Client: A tyrosine sits among the charged side chains of a helix in the target, adenylate kinase from Clostridium. What does a minibinder need in order to fit there?

Target: MNSDFDKKVIFVGGIHGVGKTTLCEEISKKISLKHYSASELISNLKSENITKNKEVSNVRENQNILLESVDRYLNNEEYYLLDGHFCLLNRDENIVEVPFNTFRLLGLKAIIVLVDHESQILKRLVDRDAKSYSIDFMKEFQKKEIYYAKEVAIRIGVRYKVINKTSDVNETLEFITSIINK

Starting binder: MTYEEYLKTLSKKELLKLVIKYFDMHHKKGKSLIKVFDLSSGFNDFEKEQEDLTREDFIEFLLIANKEYNK

A model of the two together, with the target as the first chain:
Amino acid sequence: MNSDFDKKVIFVGGIHGVGKTTLCEEISKKISLKHYSASELISNLKSENITKNKEVSNVRENQNILLESVDRYLNNEEYYLLDGHFCLLNRDENIVEVPFNTFRLLGLKAIIVLVDHESQILKRLVDRDAKSYSIDFMKEFQKKEIYYAKEVAIRIGVRYKVINKTSDVNETLEFITSIINK
Amino acid sequence: MTYEEYLKTLSKKELLKLVIKYFDMHHKKGKSLIKVFDLSSGFNDFEKEQEDLTREDFIEFLLIANKEYNK
Repeated sequence: MNSDFDKKVIFVGGIHGVGKTTLCEEISKKISLKHYSASELISNLKSENITKNKEVSNVRENQNILLESVDRYLNNEEYYLLDGHFCLLNRDENIVEVPFNTFRLLGLKAIIVLVDHESQILKRLVDRDAKSYSIDFMKEFQKKEIYYAKEVAIRIGVRYKVINKTSDVNETLEFITSIINK
Repeated sequence: MTYEEYLKTLSKKELLKLVIKYFDMHHKKGKSLIKVFDLSSGFNDFEKEQEDLTREDFIEFLLIANKEYNK
């Protein structure tokens, strides 16, 4: 399996409902930076695999699909925004960490974690997905997302920044620009 | 020499290696680092970027981790 170490990925994390894709699309428009969603990359390649009569259904298999997608679709010469998650819910609705090897192999150059007040995230999840969680569960989920993202950044040796949903987008643009212009 | 005195003799790079050992232990033994992060003023500070973490922040993390996992 080829390593994606030569890729140039700025990873944007945050729990489901926080608004990662919206932020990344805004950034892409402002500085012409290409953006992919990890879930879309996985879903697209899964659709190809289903056409070949193979089912793919677990977190580890999805992460291998993501790495294959990054290898195929990202070139080594450009920076990319990739939005995704550090933590996911398994079938039992337990919070599980995405395996560290996924991030080690993605060619990460920086990590951003988007956060918001848990009440706002919960409202969006109810309105959009008709899913309800306790506020305490959402606090735990976002805390684990932030802490594991910090762990990953420290282990890989890349910069990280936690950004509030309500912050001026220029804060995020300044951080990204400092990474790209190194 | 106490553990704290020992940690104070280490470079930031050496302290980082010890922090990574606790990360590895978390993954191997399933012990949560949540409480250690919660109690670590530097590692818990959302406004502190990775480059702003100091030797003192790493030492604080290690002292808290040692207390939580060696009891």

Consultant: That is Tyr147. The site continues along the helix to Ile154 and Arg155, then on to Arg159 and Lys161. All structures and binding effects here are computed predictions, not experimental measurements.

Client: In the binder, what about asparagine in place of Asp38, with glutamine in place of Glu49?

Consultant: That candidate ranks lower than the start. In helix 3, Asn38 keeps the hydrogen bond to target Tyr147 but loses the salt bridge to Lys143. In the loop, Gln49 gives up salt bridges to target Arg159 and Lys161. Removing negative charge beside these basic residues probably hurts, though the pair alone cannot show which replacement matters.

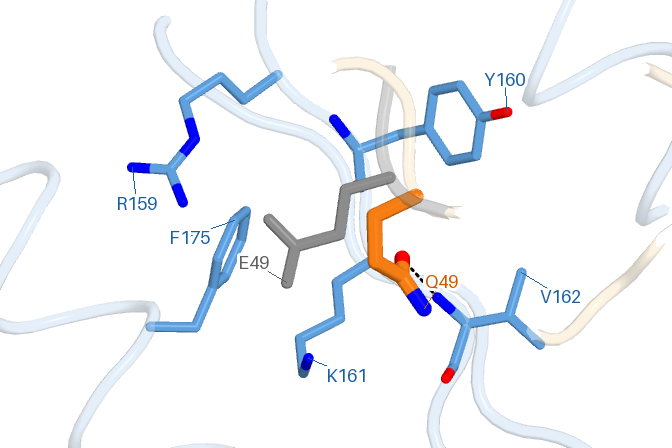
Glutamine (orange) in place of binder Glu49 (gray), with target residues including Arg159 and Lys161 in blue. Only one of the repeated predictions is pictured each time, with dashes for its possible hydrogen bonds; the description keeps to bonds found in a majority of the models.

Client: And alanine in place of Phe23?

Consultant: Computed binding is about unchanged. From helix 2, the ring lies against target Glu151, Ile154 and Arg155, and alanine no longer reaches Ile154. Hydrogen bonds to target Glu97 also disappear, but binder Leu33 and Phe37 settle against Glu151, which may compensate.

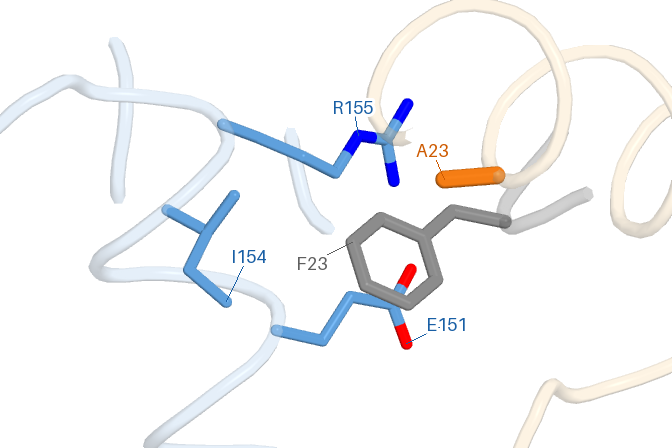
Alanine in place of Phe23, beside target Glu151, Ile154 and Arg155.

Client: Suppose we put glutamate in place of Phe23 and methionine in place of Lys48?

Consultant: The candidate ranks far lower. It cannot be placed reliably on the target, so its contacts are unknown. Loop residue Lys48 only grazes target Tyr160 beforehand, so I suspect the new negative charge near target Glu151, but the effects are not separated.

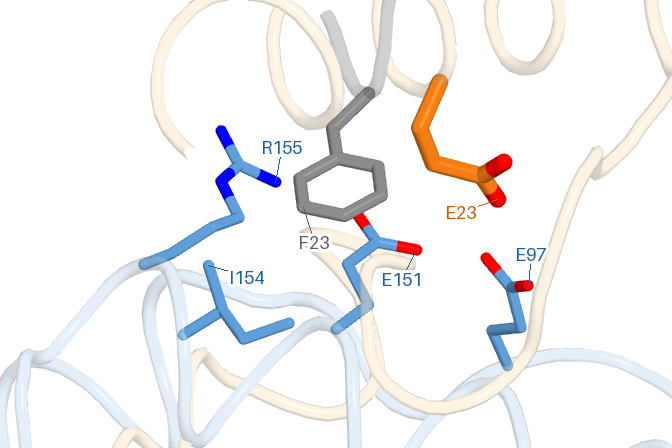
Glutamate in place of Phe23, overlaid on the earlier pose near target Glu97, Glu151, Ile154 and Arg155.

Client: How does arginine in place of His27 fare?

Consultant: Predicted binding is stronger, making this the best design so far. The helix 2 histidine hydrogen-bonds to target Glu97, Glu151 and Arg155. Arginine, long and positively charged, forms salt bridges with the glutamates, which apparently outweighs having the like charge of Arg155 nearby.

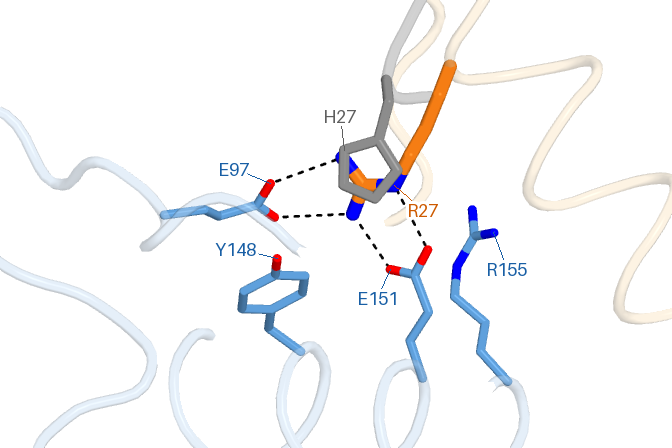
Arginine in place of His27, with target Glu97, Tyr148, Glu151 and Arg155.

Client: Building on that, what about proline in place of Phe46?

Consultant: Computed binding goes up, and the proline is kept. The loop phenylalanine rests on target Ile146 and Tyr147, whereas proline merely brushes Val162. However, binder Asn44 gains a hydrogen bond to target Tyr147, and binder Gln50 meets target Tyr160. Proline restricts the backbone and may favor a loop shape that suits these neighbors.

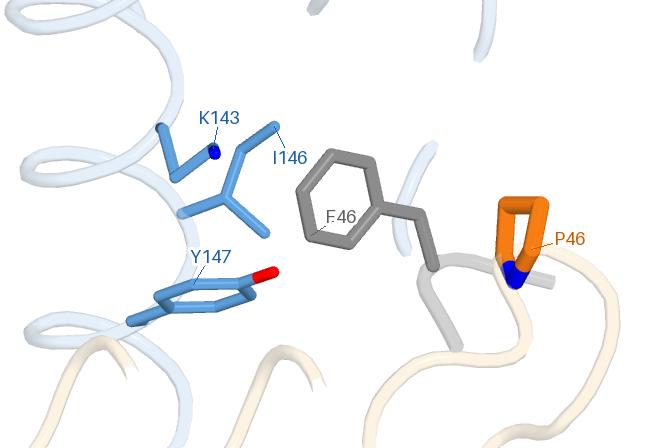
Proline in place of Phe46, with target Lys143, Ile146 and Tyr147.

Client: What happens with glutamate in place of Asp24 and isoleucine in place of Leu62?

Consultant: The pair ranks higher, joining Arg27 and Pro46 in the best design so far. In helix 2, position 24 trades its salt bridge with target Arg155 for a glancing touch, while position 62 in helix 4 has no lasting target contact either way. Binder Asp45 gains a backbone hydrogen bond to target Lys150, but the contacts do not clearly explain the gain, and neither replacement can be credited alone.

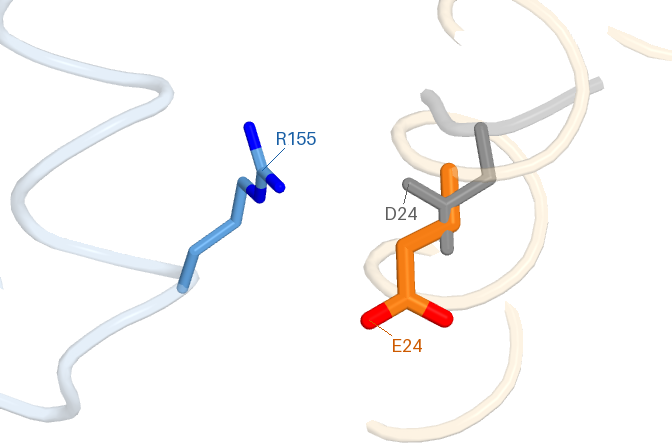
Glutamate in place of Asp24, near target Arg155.

Client: And glutamine in place of Glu49, now by itself?

Consultant: It ranks about level, so Glu49 stays. The salt bridges from this position to target Arg159 and Lys161 give way to a hydrogen bond with the backbone of Val162. Binder Glu51 picks up a salt bridge to Lys161, perhaps covering the loss. This casts suspicion on Asn38 in the earlier pair, although the surrounding design differs.

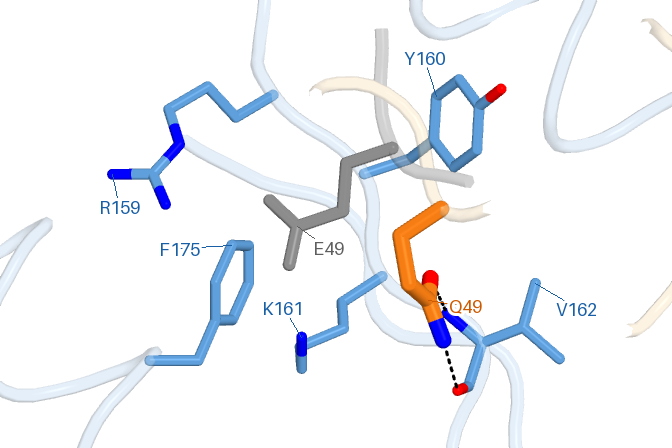
Glutamine in place of Glu49, with target Arg159, Lys161 and Val162.

Client: What about asparagine in place of Glu49?

Consultant: Predicted binding holds roughly steady, and the replacement is not adopted. The shorter amide also loses the salt bridges, but stays against target Lys161 and hydrogen-bonds to the Val162 backbone. A neutral polar side chain seems sufficient here.

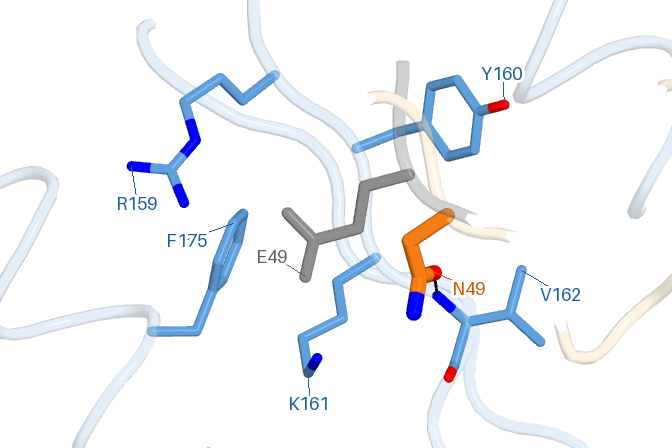
Asparagine in place of Glu49, with target Arg159, Lys161 and Val162.

Client: How about aspartate in place of Phe23?

Consultant: Computed binding goes down sharply, and no dependable bound arrangement emerges. An acid would replace the ring's packing with a charge beside target Glu151 and the nonpolar Ile154. Since alanine is tolerated in the starting design, that charge is a likelier cause than lost bulk.

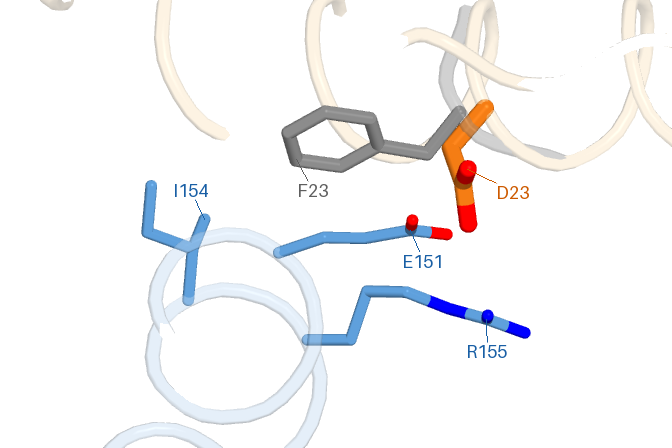
Aspartate in place of Phe23, overlaid on the earlier pose beside target Glu151, Ile154 and Arg155.

Client: What does alanine in place of Phe37 do?

Consultant: Predicted binding is much weaker. This helix 3 ring lies against target Tyr147 and Lys150, and alanine retains only Tyr147. A methyl group presumably covers too little of the tyrosine and cannot reach the lysine's hydrocarbon stem.

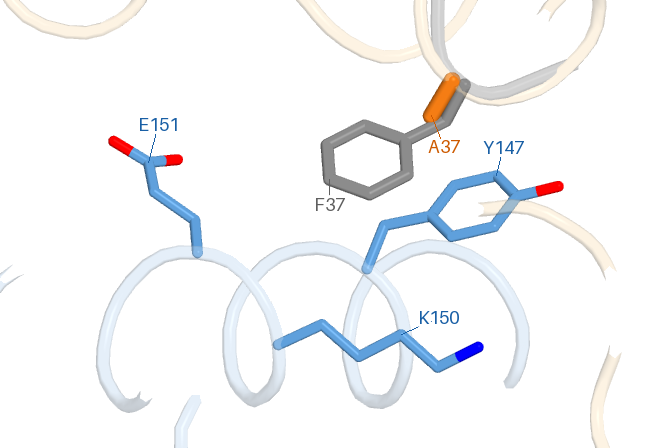
Alanine in place of Phe37, with target Tyr147, Lys150 and Glu151.

Client: And phenylalanine in place of Ile20?

Consultant: That ranks far below the best design so far. Either side chain reaches from helix 2 to target Ile154 and Arg155, and binder Glu24 even gains a salt bridge to Arg155. The contacts leave the drop unexplained, though the larger ring may fit awkwardly.

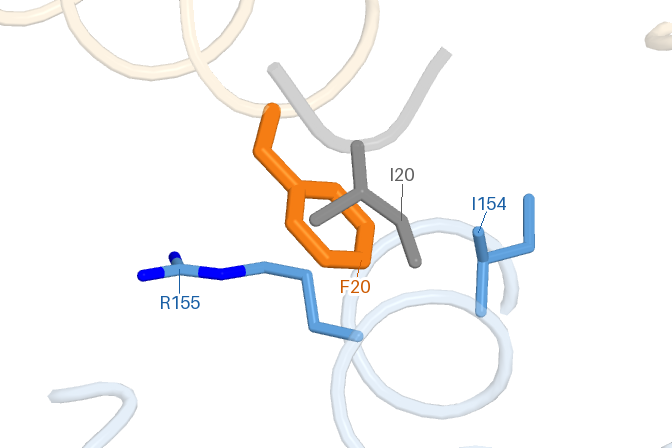
Phenylalanine in place of Ile20, beside target Ile154 and Arg155.

Client: What about phenylalanine in place of Glu49?

Consultant: Computed binding goes down a long way. The ring leans on target Lys161 but loses the salt bridges to it and Arg159. Glutamine and asparagine lose those too, yet offer a hydrogen bond to the target backbone. The ring cannot, which may account for the difference.

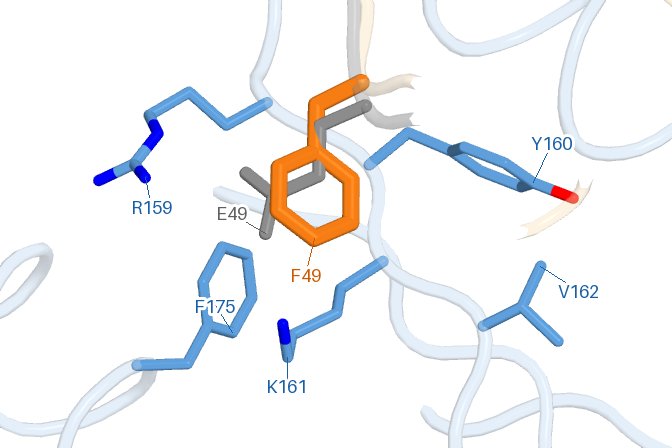
Phenylalanine in place of Glu49, with target Arg159, Lys161 and Phe175.

Client: Suppose proline goes in place of Phe23?

Consultant: The candidate ranks much lower. Proline touches target Glu151 but not Ile154 or Arg155, and binder Ile20, Phe37 and Asn44 each lose some packing. Unlike alanine, proline lacks the backbone hydrogen that a helix uses for bonding, so it may distort helix 2.

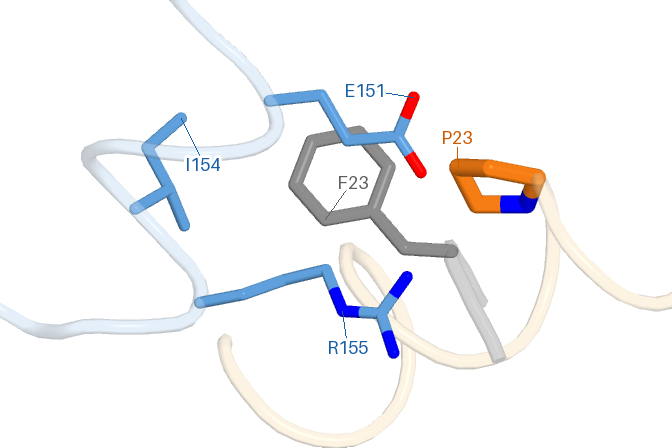
Proline in place of Phe23, beside target Glu151, Ile154 and Arg155.

Client: How do serine in place of Leu33 and tyrosine in place of Phe43 fare together?

Consultant: Predicted binding is far weaker, for reasons the contacts do not reveal. Position 33 still only skims target Glu151, and loop position 43 keeps its backbone hydrogen bond to target Lys150 and its packing against Ile154. Serine might destabilize helix 3, or the tyrosine hydroxyl might be poorly accommodated.

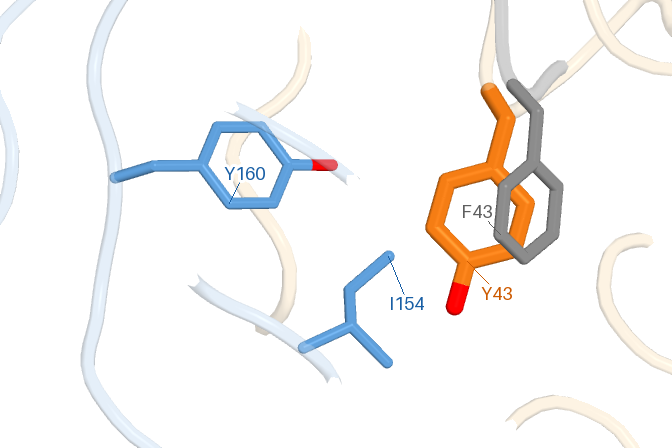
Tyrosine in place of Phe43, with target Ile154 and Tyr160.

Client: And asparagine in place of Arg27?

Consultant: Computed binding goes down steeply, so arginine stays. It forms salt bridges with target Glu97 and Glu151 and rests on Tyr148, whereas asparagine holds no stable contact, probably because it is short and uncharged. A new hydrogen bond from binder His26 to Glu151 apparently cannot make up for that.

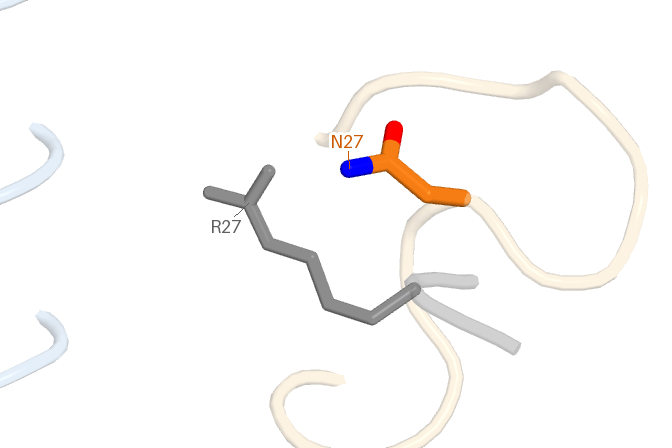
Asparagine in place of Arg27, with the earlier binder overlaid on the new pose and no target residue close enough to draw.

Client: Which design is best overall?

Consultant: The one with glutamate in place of Asp24, arginine in place of His27, proline in place of Phe46 and isoleucine in place of Leu62. It ranks far higher than the start, and its interface is predicted with confidence.

Final binder: MTYEEYLKTLSKKELLKLVIKYFEMHRKKGKSLIKVFDLSSGFNDPEKEQEDLTREDFIEFILIANKEYNK

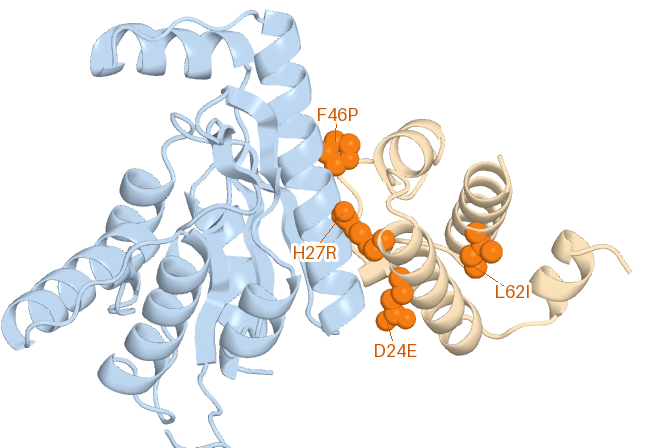
The final complex, with the target pale blue, the binder pale orange and the replaced side chains as orange spheres.

Client: So what does this target want from a binder?

Consultant: The predictions favor nonpolar packing along the target helix, with binder Ile34 and a large ring at 37 on Tyr147, and binder Ile20, Phe23 and Phe43 on Ile154. Around that patch they favor complementary charges: a long, positive side chain at 27 for target Glu97 and Glu151, and probably an acid at 38 for target Lys143. In the loop they prefer proline at 46 and an acid or amide at 49, near target Arg159 and Lys161.

They argue against acids or proline at 23, although alanine is tolerated there, and against phenylalanine at 20 or 49, alanine at 37, asparagine at 27, and serine at 33 combined with tyrosine at 43.